A tyrosine on one helix of this tetratricopeptide repeat protein is the landmark of the site, where the first and third binding loops of the starting nanobody meet. Around it lies a helical surface that mixes glutamates with nonpolar patches.

Target sequence: MRYEEFLSRYKDAYGAWELGTGDPRTALTALAELVPQIDDPDRQQTAIFLLGEWEAELSPETQERMSRASAVVADAQGASGSTEERIEQAEAAMRQVTAIAQETTDESEQYTLLALNEPLALLVDSWRAEP

Starting nanobody (VHH): EVQLVESGGGLVQPGGSLRLSCAASGFDLFLYVMSWVRQAPGKGLEWVSYISPRGSYKNYADSVKGRFTISRDNSKNTLYLQMNSLRAEDTASYYCARYSRGVEGLDVWGQGTLVTVSS

Predicted structure:
Amino acid sequence: MRYEEFLSRYKDAYGAWELGTGDPRTALTALAELVPQIDDPDRQQTAIFLLGEWEAELSPETQERMSRASAVVADAQGASGSTEERIEQAEAAMRQVTAIAQETTDESEQYTLLALNEPLALLVDSWRAEP
Amino acid sequence: EVQLVESGGGLVQPGGSLRLSCAASGFDLFLYVMSWVRQAPGKGLEWVSYISPRGSYKNYADSVKGRFTISRDNSKNTLYLQMNSLRAEDTASYYCARYSRGVEGLDVWGQGTLVTVSS
């Protein structure tokens, strides 16, 4: 089977779950049975990765990490004080988000968590460019 | 080839609404964290919104919370920003950008679409 066909079925099943009309466990099982049928071995690995990311999103541990990391980012975005003090708070928050990402070995979860540092990185870069 | 193309910008009155689109090609939007970033005339970049690869997690700058909504349509490989209750300070060029999987930061940017909020 072509990877694009697998991806289309994956996206449809995920969309159904988002709308409350599909059961994610049934969908993940059915999609996993399709993975060996994908013609391209590199695309088989991509498919395994996609299934793992969806499974992680169902995990209470992942939900809890995302909630904590989001709160750290929100607190740092609301920081006050001098430009230097705000930079220090943002950089400390970025280290906290990174530490949360290191609590898991799931690379997909780590990627999503680490991307939460982007808002703070942009603010720090902007504040450092001020005269 | 990897490309992001924004559209939907224009002139709008304060209190009005616009929906921006970002069409992705050459990569699967579904695999990446995506952001909207804006630049007001003569100012630096300001992060606006973040969406996780499948859309389960979303985050917003305080200046736009409750007014802007980020979303994606995976079947069209397209990212959206719904902007409601627009204000003069929302006047900016709006960019969609992809968060890198290899090097930290945003590695692919669109050309931008201009939003002007004026009475």

All structures and effects described here come from computation, and none has been measured experimentally. Numbering runs sequentially along each chain, without an antibody scheme.

That tyrosine, target Y111, hydrogen-bonds to the backbone of binder V33 and Y99. Binder CDR2 faces the target's Y14, E53 and E57, while the framework rests against target Q77, P119 and L122.

The first design, R54I/Y57Q in CDR2, performs about as well as the start in silico. Binder R54 forms salt bridges with target E53 and E57, whereas isoleucine lies against target Y14, E53 and W54. Binder Q57 keeps the tyrosine's contact with target M66 and adds a hydrogen bond to Q63. Gains and losses may cancel, and the start remains the running best.

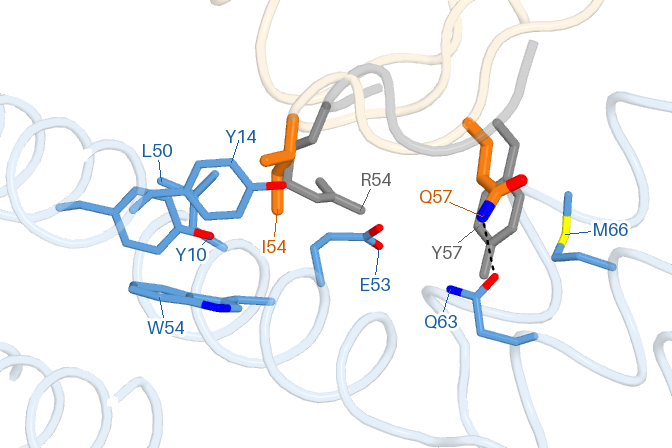
R54I/Y57Q, with old side chains in gray, new ones in orange, and target residues including Y14, E53, Q63 and M66 in blue. The close-ups each come from a single predicted structure, whose polar contacts are dashed; the discussion ignores those that don't recur across predictions.

With Y50I in CDR2, the modelled interaction gets stronger. The tyrosine hydrogen-bonds to the backbone of target T112 and touches A115 and L116, while isoleucine meets target P119 instead. Binder Y57 now reaches target S70 and L116, and binder N59 bonds to target Q77, so the smaller side chain may let its neighbors settle better. This design becomes the running best.

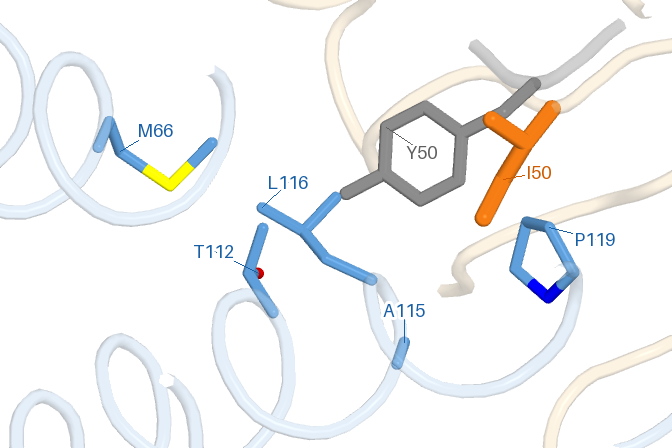
Y50I beside target T112, A115, L116 and P119.

F30R/G105R, in CDR1 and CDR3, underperforms the running best in silico. Binder F30 lies against target Y10, K11 and Y14, but the arginine only grazes target F49 and L50. Binder R105 gains a salt bridge to target D125, while binder N59 and the backbone of framework Y60 lose their hydrogen bonds to target Q77. Losing the aromatic contact is a plausible cost, though neither replacement is tested alone.

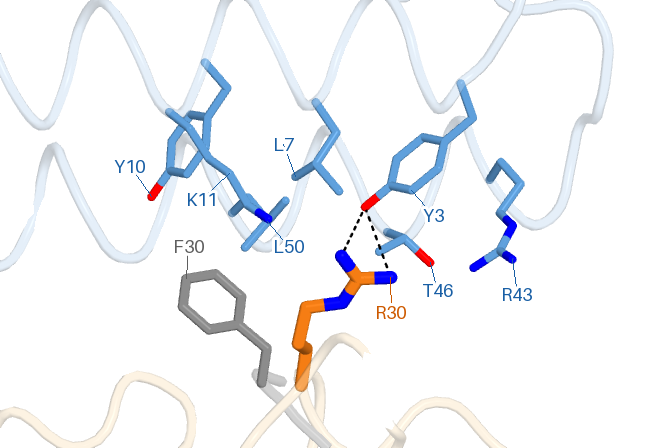
F30R near target Y10, K11 and L50.

Y57E in CDR2 leaves the modelled interaction about the same. Glutamate keeps the contact with target M66 but gives up S70 and L116, and binder N59 loses its bond to target Q77. New nonpolar contacts, including binder W47 with target V73, may compensate. The replacement is not kept.

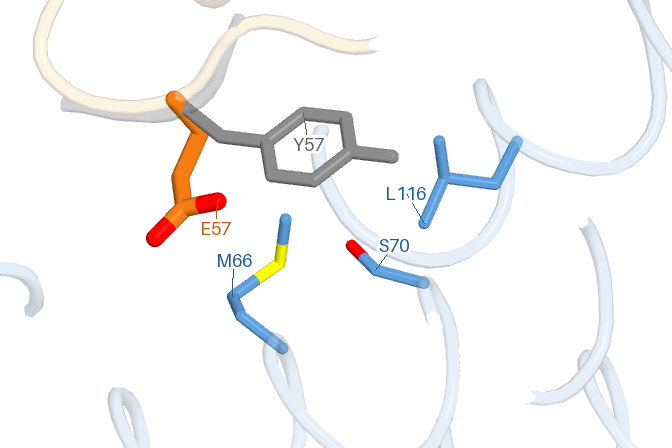
Y57E with target M66, S70 and L116.

The pair R54W/R101W, in CDR2 and CDR3, makes the modelled interaction much weaker. Binder W54 touches target Y10, Y14, L50 and E53 but cannot form the arginine's salt bridges. Binder W101 stays on target Y111 and adds S108, while binder Y60 loses its bond to target Q77. Two bulky rings replacing two positive charges probably suit this acidic surface poorly, but their effects cannot be separated.

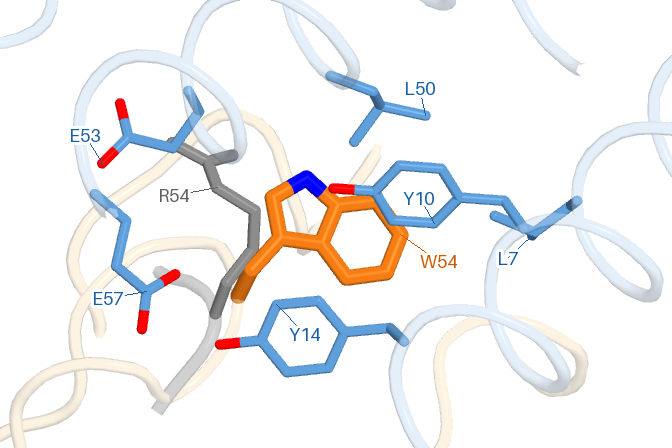
R54W among target Y10, Y14, L50 and E53.

R54H comes out level with the running best in silico and is set aside. In place of the salt bridges, histidine hydrogen-bonds to target Y10 and E57 and nestles against Y14, E53 and W54. A compact polar ring can apparently make up for the charge pairing.

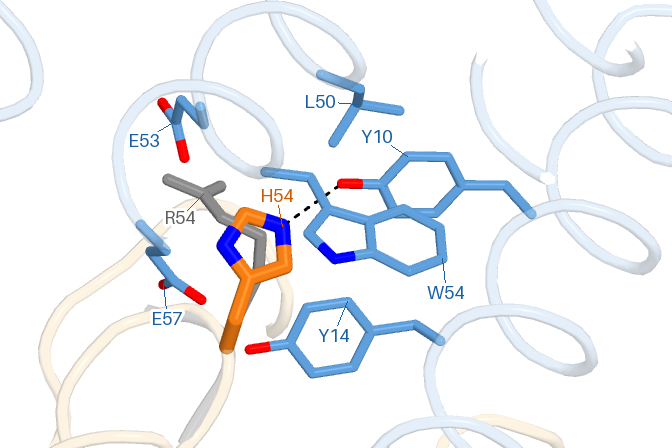
R54H with target Y10, Y14, E53, W54 and E57.

Y57F, which removes only a hydroxyl from CDR2, underperforms in silico. The ring leaves target S70 and L116 and sits against Q63 and M66, and binder N59 and Y60 both lose their bonds to target Q77. Since Y57E sheds most of the same contacts without penalty, the additional loss at Y60 may be the more telling difference.

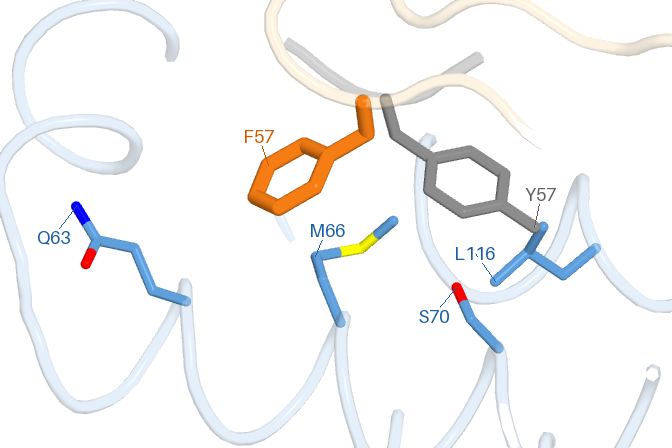
Y57F near target Q63, M66, S70 and L116.

The conservative replacement R54K makes no appreciable difference to the modelled interaction. Lysine retains the contact with target Y14 and the salt bridge to E53, though not the one to E57, which therefore seems dispensable here. The running best keeps its arginine.

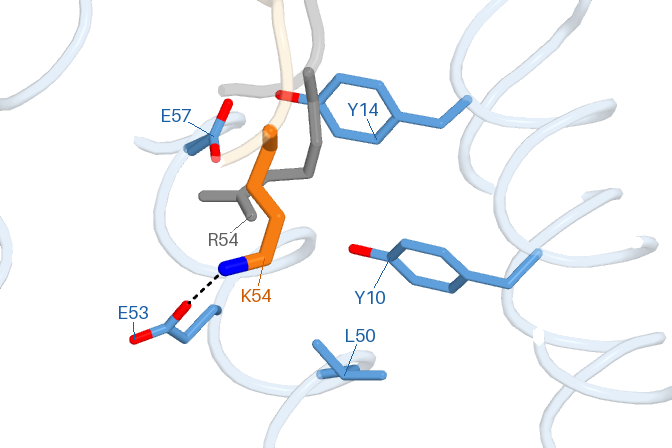
R54K beside target Y14, E53 and E57.

With R54V, the modelled interaction gets weaker. Valine contacts target Y14, E53, W54 and E57, but the salt bridges disappear, as do the bonds from binder N59 and Y60 to target Q77. This short side chain may offer too little in return for the charge.

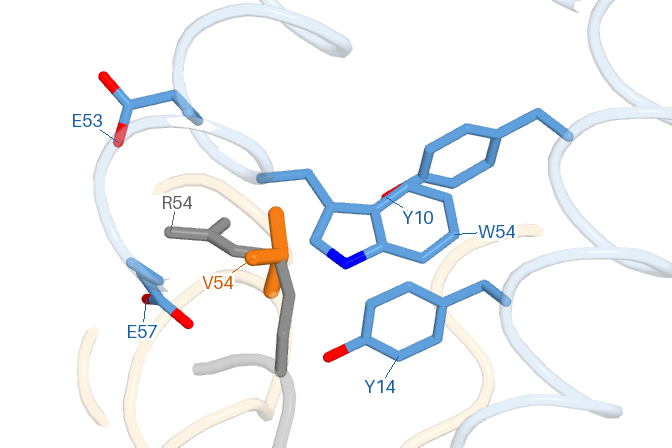
R54V facing target Y14, E53, W54 and E57.

R54L/Y99K, spanning CDR2 and CDR3, underperforms in silico. Leucine trades the salt bridges for close contact with target Y14, E53, W54 and E57. Binder K99 keeps the backbone bond to target Y111 and gains a salt bridge to E118, but loses the tyrosine's contact with L114. Binder Y60 also lets go of target Q77. Either replacement, or both, could be responsible.

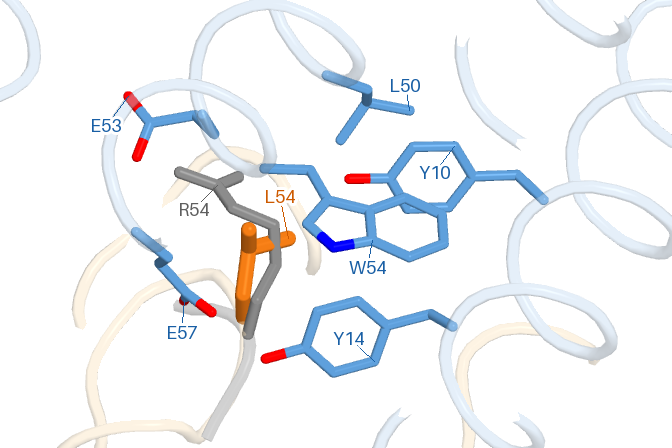
R54L among target Y14, E53, W54 and E57.

R101K in CDR3 matches the running best in silico and is not carried forward. Both side chains lean on target Y111, which suggests that this contact does not need arginine's particular head group.

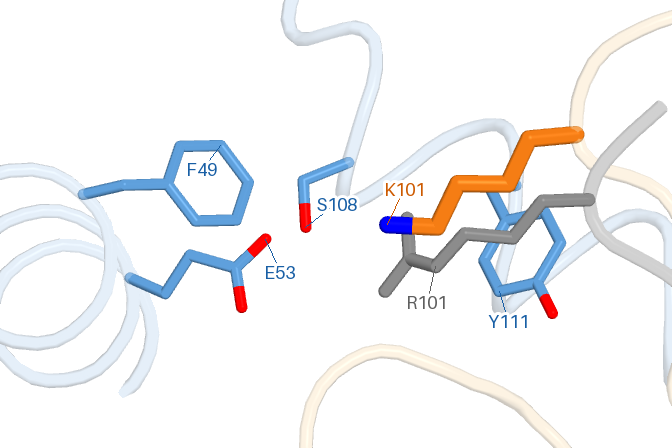
R101K near target F49, E53, S108 and Y111.

After D28S in CDR1, the modelled interaction is essentially unchanged. The aspartate only brushes target Y3, L7 and K11, and serine has no lasting contact, so there seems little to lose at this edge of the interface. Binder D28 stays.

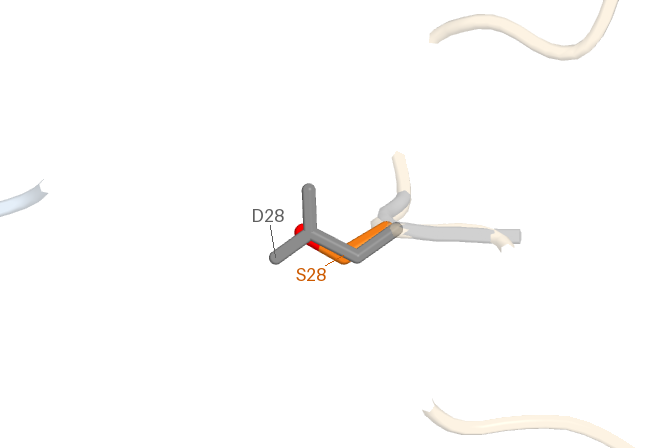
D28S, with the old binder overlaid on the new pose and no target residue near enough to draw.

R54Y weakens the modelled interaction. Tyrosine spreads over target Y10, Y14, L50, E53 and E57 and hydrogen-bonds to the L50 backbone, but forfeits the salt bridges. Given that histidine is tolerated, charge loss alone is an unlikely explanation, and the larger ring may fit less comfortably.

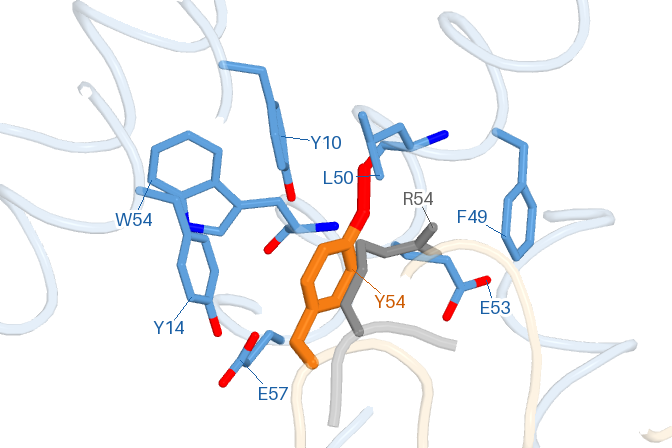
R54Y with target Y10, Y14, L50, E53 and E57.

Y32I in CDR1 is neutral in silico, leaving the running best as it is. Either side chain makes only glancing contact with target Y111, so the binder's ring here probably contributes little directly.

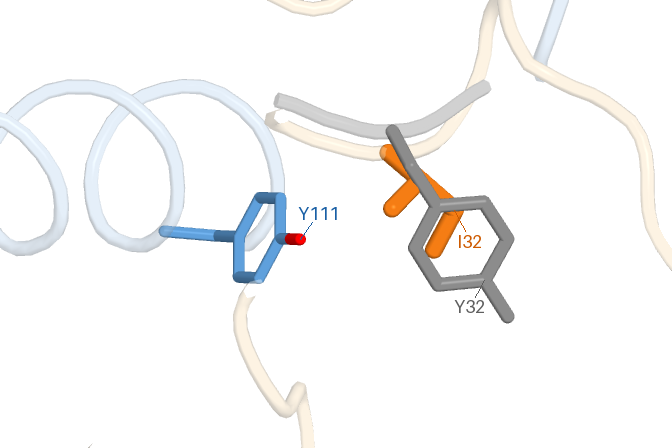
Y32I next to target Y111.

L31I/P53K, in CDR1 and CDR2, outperforms the running best in silico. Binder L31 rests on target L50, whereas I31 merely skims target Y111. Binder P53 hardly reaches target Y111 and T112, but K53 forms a salt bridge with target E53, which binder R54 gives up. Binder Y99 also gains a hydrogen bond to the backbone of target L114. The lysine looks the likelier contributor, although no design isolates it. Both replacements join Y50I in the running best.

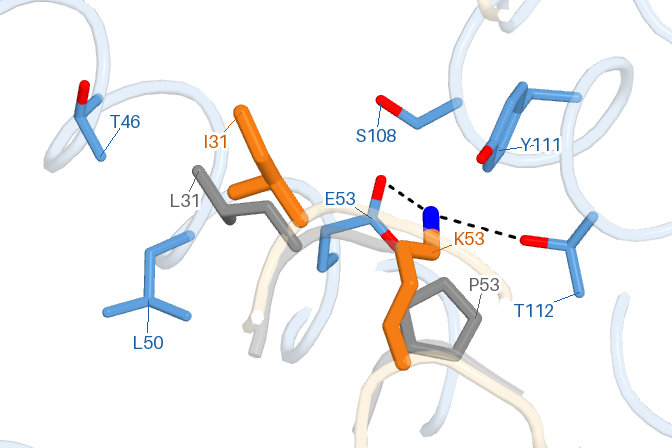
L31I/P53K with target L50, E53, Y111 and T112.

N59Y in CDR2 underperforms by a wide margin in silico. The asparagine hydrogen-bonds to target Q77, while tyrosine turns to target M66, S70 and L116 and bonds to S70. Binder Y57 loses its contacts with the latter two, and binder Y60 loses its bond to target Q77. The new ring seems to displace a neighbor while abandoning a useful polar contact.

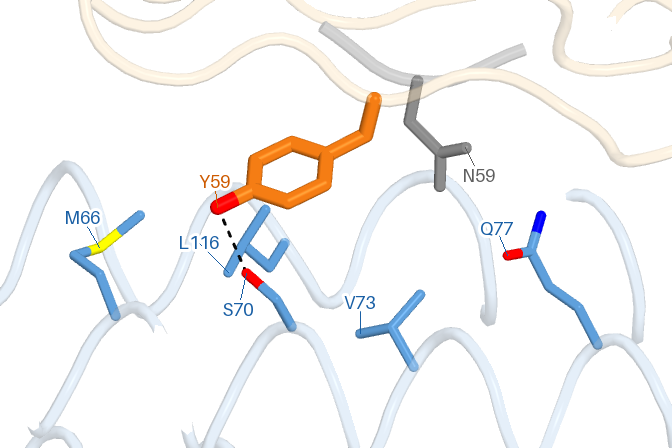
N59Y among target M66, S70, Q77 and L116.

The modelled interaction gets far weaker with N59D/Y99F, in CDR2 and CDR3. Binder D59 scarcely meets target Q77, and the hydrogen bonds to that glutamine from binder positions 59, 60 and 62 all vanish. Binder F99 preserves the ring contacts but loses the bond to the backbone of target L114. Each replacement removes a side-chain hydrogen-bond donor while barely changing shape, and either could account for the drop.

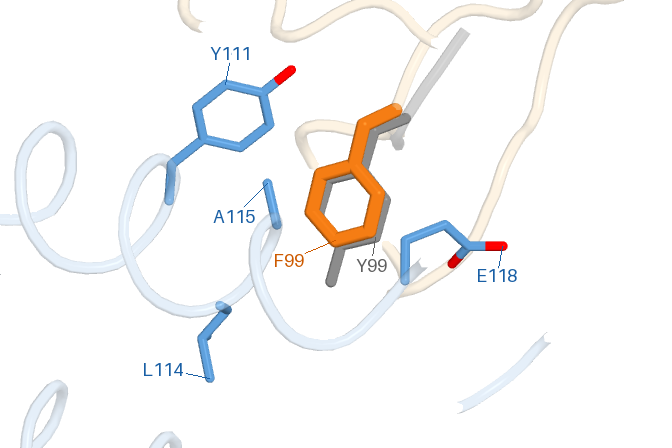
Y99F against target Y111, L114, A115 and E118.

R54L, now made alone, strengthens the modelled interaction and is kept. In the running best, binder R54 touches target Y14 and forms a salt bridge only with E57. Leucine fits against target Y14, E53, W54 and E57, while binder S56 gains a hydrogen bond to target E57 and binder K53 one to the backbone of target S108. With the lysine already pairing with target E53, binder position 54 may be free to serve the aromatic patch. The earlier R54L/Y99K design both lacks L31I/P53K and alters position 99, so this dependence remains an inference.

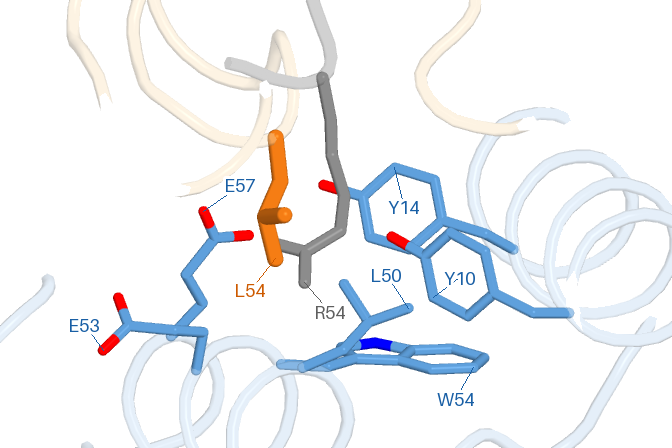
R54L beside target Y14, E53, W54 and E57.

The best design overall is L31I/Y50I/P53K/R54L, which far outperforms the start in silico and has a confidently predicted interface.

Final sequence: EVQLVESGGGLVQPGGSLRLSCAASGFDLFIYVMSWVRQAPGKGLEWVSIISKLGSYKNYADSVKGRFTISRDNSKNTLYLQMNSLRAEDTASYYCARYSRGVEGLDVWGQGTLVTVSS

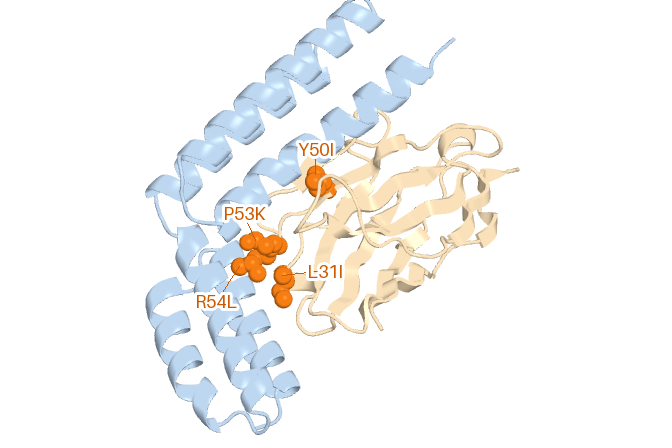
The whole final complex, with the target in pale blue, the binder in pale orange and side chains that differ from the start as orange spheres.

The predictions favor a binder that holds target Y111 through the backbone of V33 and Y99, with the Y99 ring lying along target L114, A115 and E118. In CDR2 they favor isoleucine over tyrosine at 50, against target P119, and a lysine at 53 paired with target E53. With that lysine present, leucine at binder position 54 suits target Y14 and W54. Without it, arginine, lysine and histidine do about equally well there, while valine and tyrosine do worse. Binder F30 is worth retaining for its nonpolar contacts, whereas positions 28, 32 and 101 tolerate the single replacements tried.

The predictions also favor preserving the hydrogen bonds to target Q77 from binder N59, D62 and the Y60 backbone. Every design that loses the Y60 bond underperforms in silico, although that loss may signal a shifted pose more than cause the decline. The models argue against tyrosine at binder position 59, phenylalanine at 57, and the pairs N59D/Y99F, R54W/R101W and F30R/G105R. On this target, added bulk or an extra salt bridge is not predicted to help when the bonds to Q77 are lost along the way.